Reading a nanobody interface with an ABM domain protein

The target is an ABM domain-containing protein from a marine metagenome, possibly one domain of a longer chain.

Target sequence: MSVMVTVEFPLQPGKRDEFIGLLREALKDTRAYDGNESVDTLVEHGDTSVLLIEKWQTAEHHKAYHQWRIDTGLGELIGPFVSGAPIVRYFDSNIA

The binder is a 117-residue nanobody, numbered sequentially along its chain.

Starting binder: EVQLVESGGGLVQTGGSLRLSCTASGSFFDANIAGWYRQVPGTQYELVAGILGSSFIVYEDSVKGRFTISRDNAKNTLYLQMNSLKPEDTGMYYCAGGWRGSRSLSWGQGTQVTVSS

In silico complex, binder last:
């Protein structure tokens, strides 16, 4: 049963293009990680944030991936580009 | 796990240069993240410069334009060229890398950089 995950990165001013370049490289490993099904990258109008919309087999797959990123240092690399901690949320799909 | 050994630290005057080297037992091209970190006594580690994947480079703002990170495949070595050094650059510098499949960063023992007035 797939789960949708959002990750929001609040951006420092003027950092959008460089941060997208970082994500283009980083998301190669994300898409290859056990349980990932897809990742879409969205940029908020006004360049104030980047939103990743991700599909994962389970929330546990994403939590393992997220811990791996923390443990292997990605947080320090994104620091110059973000104005605050990334926001991670988990969603089940429903028909409205 | 991967062993990392730093060298090249030392005492230098303001405005001087140093080149740090880090040799790894695993290939740096296999590293997802490779970089240099520093710790000023009594503070947390901070990233100085890093390479993500094959070629994406990140610098801390305070070193941008003064420091250059690079790596040499033939020597399996990561470098940090530090120019225009300032007293606030004083600290212990660590090489670190995260290899795909590893659970955490591998760290070297550190090399001291001291910049005098």
């Amino acid at each position: 049963m797939s789960v949708m995950v959002t990750v929001e990165f609040p951006l420092q001013p003027g950092k959008r293009d460089e941060f997208i370049g970082l994500l283009r490289e980083a998301l190669k490993d994300t898409r290859a990680y056990d349980g990932n099904e897809s990742v879409d990258t969205l940029v908020e109008h006004g360049d104030t944030s980047v939103l990743l919309i991700e599909k994962w087999q389970t929330a546990e797959h994403h939590k393992a991936y997220h811990q791996w990123r923390i443990d292997t240092g990605l947080g320090e690399l994104i620091g110059p580009f973000v104005s605050g901690a990334p926001i991670v949320r988990y969603f089940d799909s429903n028909i409205a | 796990e991967v062993q990392l050994v730093e060298s090249g630290g030392g005492l230098v005057q303001t405005g001087g240069s140093l080149r740090l080297s880090c040799t790894a037992s695993g290939s740096f091209f296999d590293a997802n993240i490779a970089g240099w970190y520093r710790q000023v006594p009594g503070t947390q580690y901070e990233l100085v410069a890093g390479i993500l994947g094959s070629s994406f480079i990140v610098y801390e703002d305070s070193v941008k334009g003064r420091f250059t990170i690079s790596r040499d495949n033939a020597k399996n070595t990561l470098y940090l060229q530090m120019n225009s050094l300032k007293p606030e650059d004083t600290g212990m510098y660590y090489c670190a890398g995260g290899w795909r499949g590893s659970r955490s960063l591998s760290w070297g023992q550190g090399t001291q950089v001291t910049v005098s007035s």

The site is mostly helical and draws on two stretches of the target, roughly K15 to D29 and W68 to F81. All structures here are computed, so every effect on binding is a prediction rather than a measurement. Substitutions are always in the binder, and each design is built on and compared with the incumbent, the best design so far.

Suppose someone swapped in N32->I in CDR1. Would that be an upgrade for binding?

Result: Yes, a predicted upgrade, and this design becomes the incumbent. Both side chains rest against target W68. Isoleucine probably suits that aromatic surface better than a polar amide does.

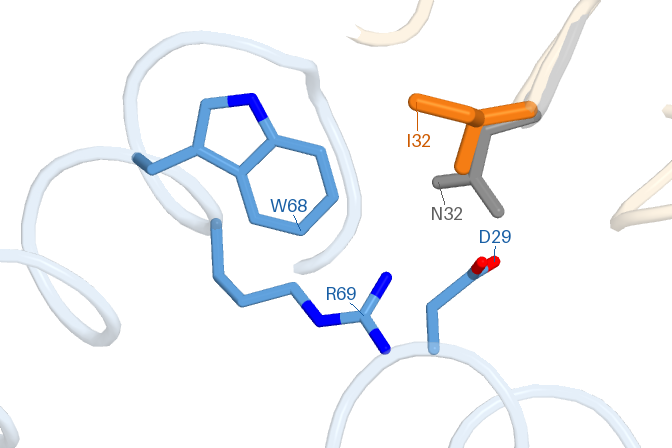
N32->I near target D29, W68 and R69, with the old side chain gray, the new one orange and target residues blue. Only one of the repeated predictions is pictured each time, with dashes for its possible hydrogen bonds; a bond that most other predictions lack is treated as absent in the text.

What does I33->L + S104->T do to complex formation?

Result: Complex formation is predicted to be disfavoured, so the incumbent stays. In CDR1, I33 lies against target G73, L74 and L77, whereas leucine misses L74. In CDR3, position 104 touches target D71 either way. Leucine's different branching may fit less well, though the threonine could also matter.

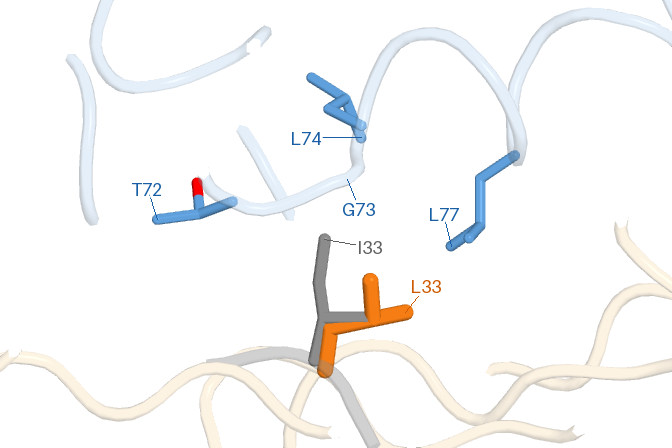
I33->L near target G73, L74 and L77.

Does S54->E + L105->R make the association less stable?

Result: No, the modelled association becomes more stable, and both substitutions carry forward. In CDR3, R105 keeps leucine's backbone hydrogen bond to target D71 and its packing on T72 and G73, and adds a salt bridge to target E76. Position 54 in CDR2 keeps its backbone hydrogen bond to target E25. The new charge pair is a plausible cause, but it is not tested alone.

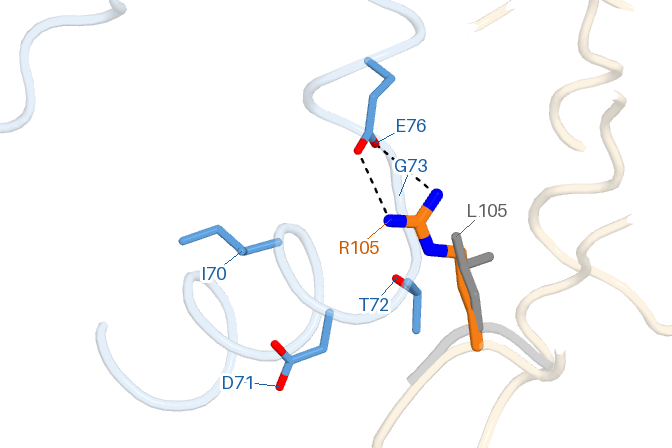
L105->R near target D71, T72, G73 and E76.

Suppose CDR3 took S102->R + R103->P. Would that be an upgrade?

Result: Yes, a predicted upgrade, giving a new incumbent. Position 102 keeps its backbone hydrogen bond to target W68, and 103 still only grazes the target. Binder R100 gains packing on target D29, while binder I32 loses target T72. Proline might steady the loop, but the contacts offer no clear explanation.

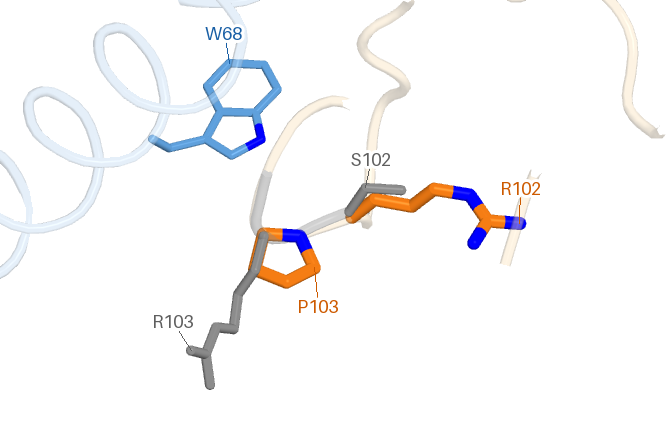
S102->R + R103->P near target W68.

How does complex formation respond to I33->W + W99->I?

Result: It is predicted to be strongly disfavoured, and both are dropped. W33 hydrogen-bonds to the backbone of target T72 but loses L74. Position 99 in CDR3 goes from brushing target W68 to having no lasting contact. Binder L47, V58 and R100 also lose packing, suggesting that the large ring at 33 may unsettle the fit.

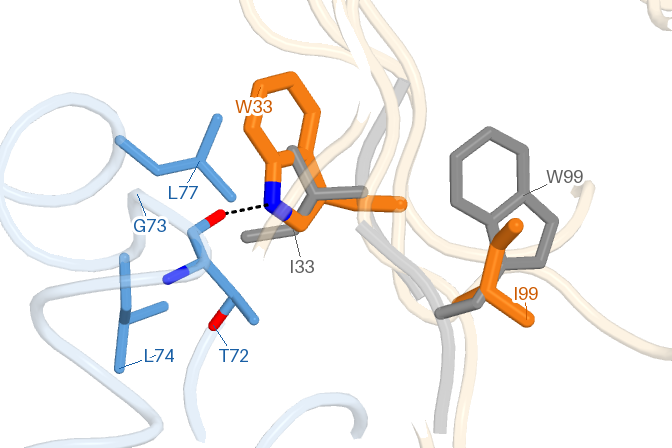
I33->W + W99->I with target T72, G73, L74 and L77.

Does I32->R + R105->K make the association less stable?

Result: Yes, much less stable in the model, so the incumbent holds. R32 still touches target W68 and adds a salt bridge to target D29, on which binder R100 stops packing. K105 keeps arginine's contacts. The two arginines may compete for D29, and a new salt bridge is evidently no guarantee of a gain.

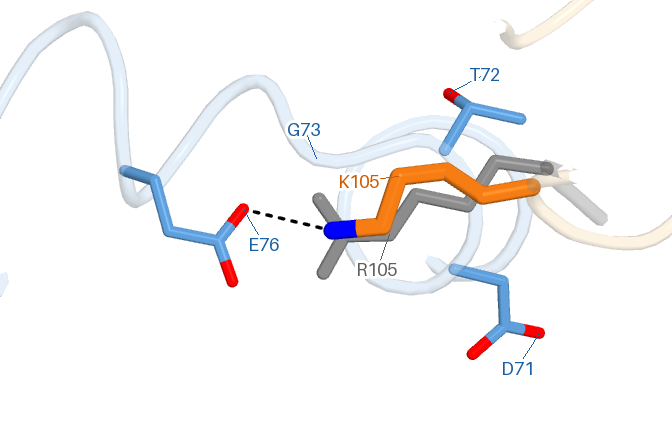
R105->K near target D71, T72, G73 and E76.

Suppose someone swapped in I32->Y + R105->L. Would binding get an upgrade?

Result: No, a large predicted downgrade, and neither is kept. Y32 stays on target W68 and adds packing and a hydrogen bond with T72. L105 touches only target T72, giving up D71, G73 and the E76 salt bridge, while binder I33 loses target L74. These losses seem to outweigh anything tyrosine adds.

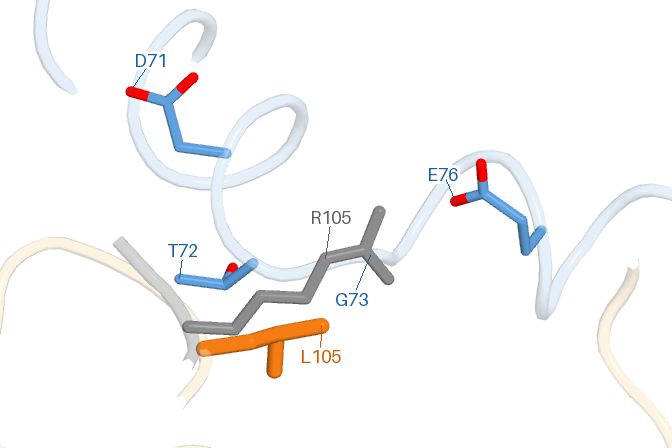
R105->L near target D71, T72, G73 and E76.

What would you predict for complex formation with I33->Y + L52->I?

Result: It is predicted to be strongly disfavoured, so the incumbent remains. Y33 hydrogen-bonds to the backbone of target T72 but leaves G73 and L74. In CDR2, L52 spans target L22, E25, A26, L74 and L77, whereas isoleucine reaches only L22 and L77. Both changes reduce packing around L74, and either could be responsible.

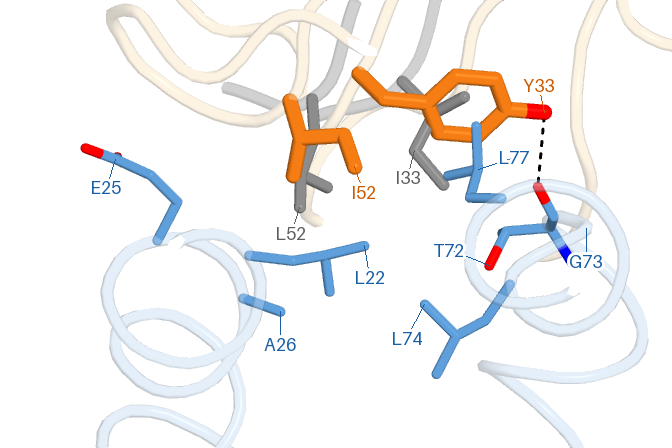
I33->Y + L52->I with target L22, E25, A26, T72, G73, L74 and L77.

Does G98->A in CDR3 make the association less stable?

Result: No, predicted stability is about the same, and G98 stays. Glycine scarcely reaches target T72, while alanine's methyl group rests on it. There appears to be room for the methyl but little reward.

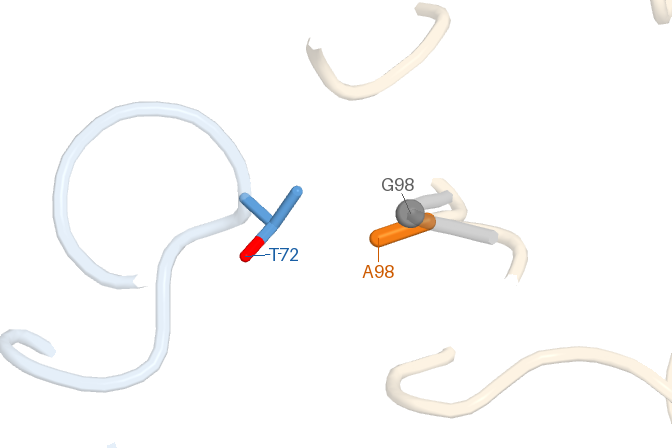
G98->A near target T72.

Suppose the binder took I32->T + G98->H. Would that be an upgrade?

Result: No, a predicted downgrade, so both are discarded. The smaller, more polar T32 leaves target W68 and only skims D29. H98 settles against target W68 and T72, but binder R102 loses its backbone hydrogen bond to W68. Histidine may be a poor replacement for isoleucine's cover on that ring.

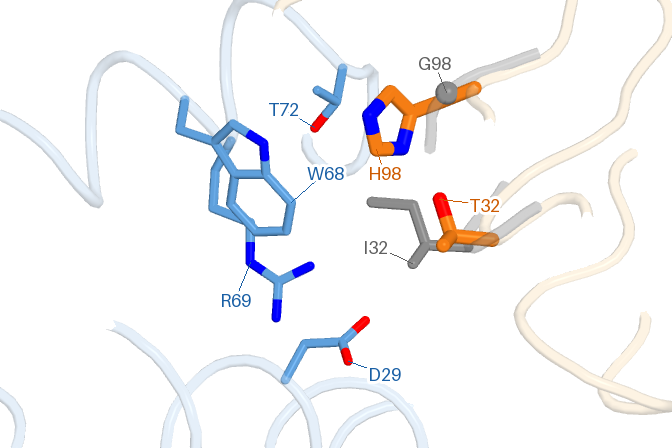
I32->T + G98->H near target D29, W68, R69 and T72.

What does L52->Y + F56->L in CDR2 do to complex formation?

Result: It is predicted to be essentially unaffected, and the incumbent stays. Y52 keeps all of leucine's packing and adds hydrogen bonds to target D29 and R69. L56 keeps target L22 and picks up E25, but loses phenylalanine's E18 and G21. A gain and a loss may cancel, or both changes may be neutral.

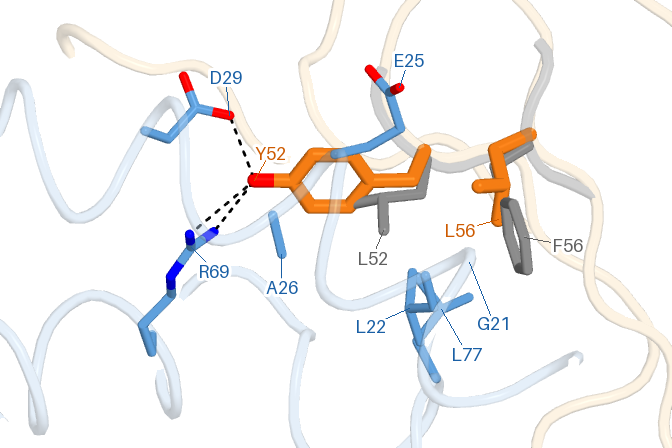
L52->Y + F56->L with target G21, L22, E25, A26, D29, R69 and L77.

Does R102->Q + R105->L make the association less stable?

Result: Yes, it is modelled as less stable, and neither is kept. Q102 preserves the backbone hydrogen bond to target W68. L105 holds target D71, T72 and G73 but cannot form the E76 salt bridge. That loss is a likely cause, although both substitutions remove positive charge near an acidic site.

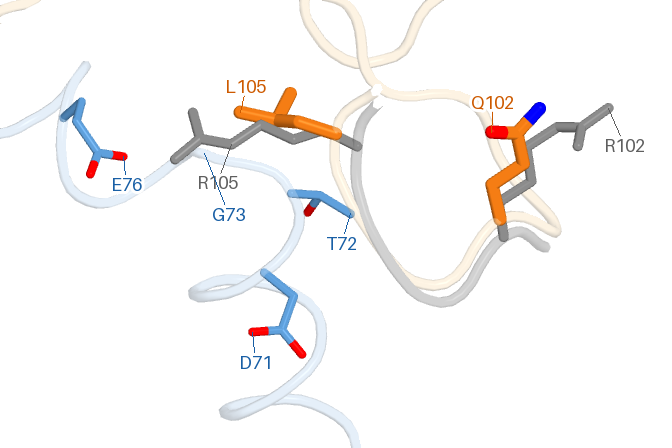
R102->Q + R105->L near target D71, T72, G73 and E76.

Suppose someone swapped in I32->V + R100->Q. Would that be an upgrade?

Result: No, a predicted downgrade, leaving the incumbent in place. V32 stays on target W68 and also meets D29. In CDR3, neutral Q100 loses arginine's salt bridge to target D29 and only brushes the surface. The missing charge pair probably matters, though the shorter valine may contribute.

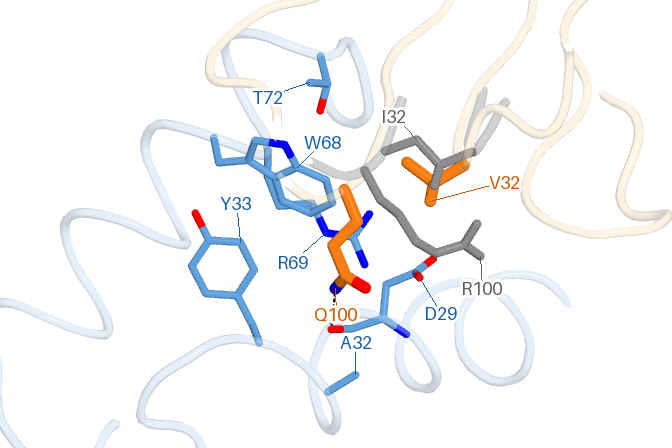
I32->V + R100->Q near target D29, W68, R69 and T72.

How does complex formation fare with I32->N + R105->L?

Result: It is predicted to be strongly disfavoured, and both starting residues are set aside again. N32 touches target W68 and hydrogen-bonds to D29 and R69, while L105 loses target G73 and E76. The drop exceeds that for R102->Q + R105->L, consistent with isoleucine's nonpolar packing being worth more than asparagine's hydrogen bonds.

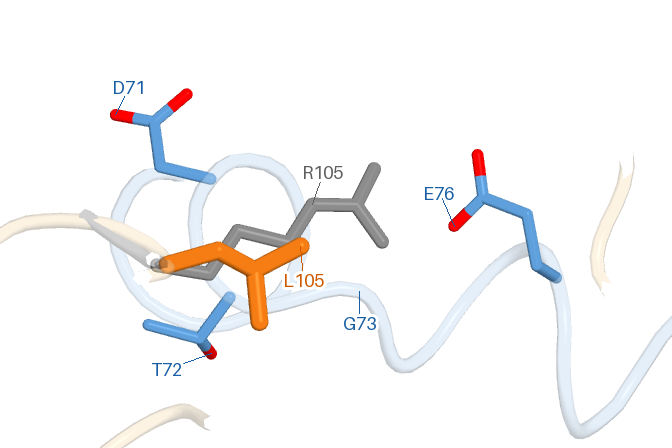
R105->L near target D71, T72, G73 and E76.

Does P103->A + R105->K make the association less stable?

Result: Yes, the computed association is less stable, so the incumbent stands. A103, like proline, hardly meets the target. K105 keeps the salt bridge to target E76 but loses G73. A looser loop or the loss of arginine's broad, flat tip could explain this, so charge alone may not be enough.

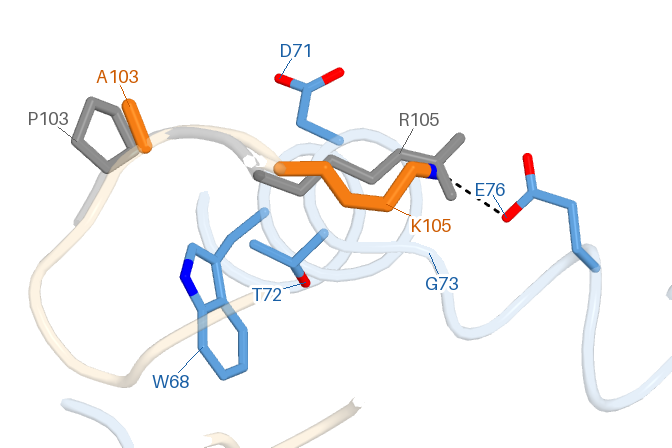
P103->A + R105->K near target W68, D71, T72, G73 and E76.

Suppose someone swapped in A34->L + Y59->F. Would that be an upgrade?

Result: Yes, a predicted upgrade, and this design becomes the incumbent. Position 34 in CDR1 has no lasting target contact before or after, and 59 in CDR2 only grazes target P80. Binder I32 regains target T72, while binder L52 and R100 lose packing on target L74 and D29, respectively. These contacts do not explain the gain, which may arise within the nanobody.

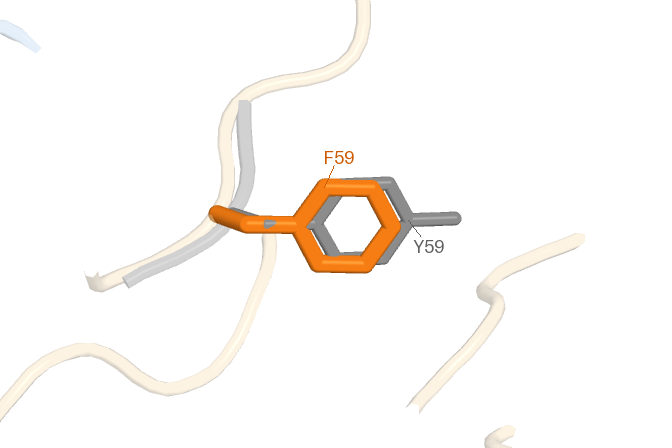
Y59->F, with no target residue close enough to be drawn.

What would you predict for complex formation with I32->E + I33->M?

Result: It is predicted to be strongly disfavoured, and neither is kept. E32 stays on target W68 and forms a salt bridge with R69, but loses T72 and sits near the like-charged D29. M33 keeps isoleucine's packing partners. Repulsion is a plausible cause, though methionine's flexibility may also carry a cost.

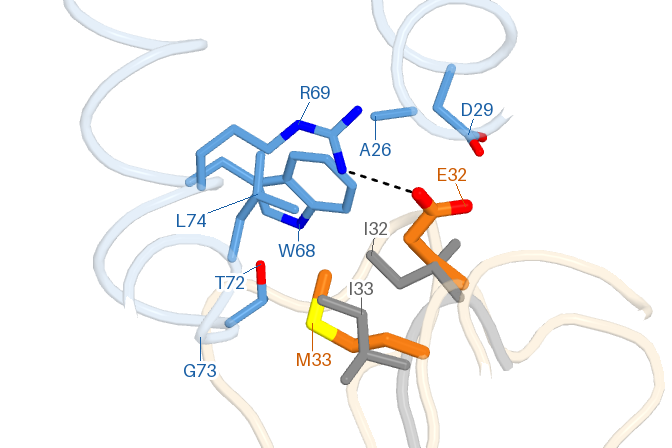
I32->E + I33->M near target D29, W68, R69, T72, G73 and L74.

The best design overall carries N32->I + A34->L + S54->E + Y59->F + S102->R + R103->P + L105->R. It is predicted to bind far better than the start, with a confidently modelled interface.

Final binder: EVQLVESGGGLVQTGGSLRLSCTASGSFFDAIILGWYRQVPGTQYELVAGILGESFIVFEDSVKGRFTISRDNAKNTLYLQMNSLKPEDTGMYYCAGGWRGRPSRSWGQGTQVTVSS

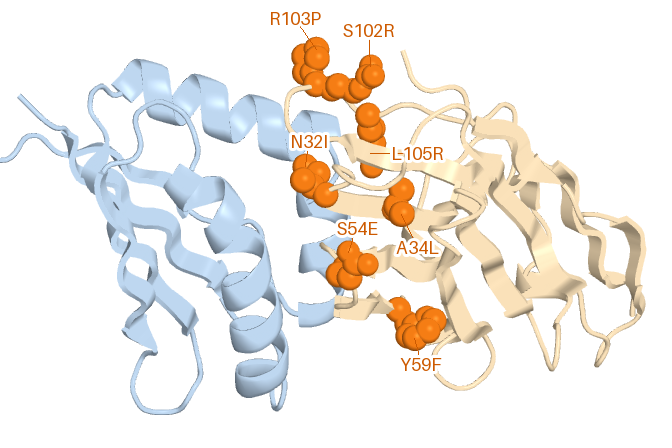
The final complex, with the target pale blue, the binder pale orange and side chains that differ from the start as orange spheres.

For this target, the predictions favor a nonpolar core with complementary charges around it. Binder I32 covers target W68, and binder I33 fits against target G73, L74 and L77. Binder L52, F56 and V58 extend the core across target L22, L77, P80 and F81, and tyrosine at 52 is tolerated when paired with leucine at 56. In the framework, Y37 and L47 rest on target E76.

Around the core, the models favor arginine at binder 100 and 105, facing target D29 and E76. Binder D61 and K64 pair with target K15 and E18, though neither is varied. Backbone hydrogen bonds from binder 102 and 105 secure CDR3 to target W68 and D71. Binder L34, E54, F59, R102 and P103 arrive in favored pairs, with no individual benefit established.

The predictions argue against polar or charged side chains at binder 32, large aromatics at 32 or 33, isoleucine at 52, and giving up either arginine at 100 or 105. These cautions rest mostly on paired substitutions, but a pattern recurs: extra hydrogen bonds and salt bridges do not rescue designs that disturb the nonpolar core.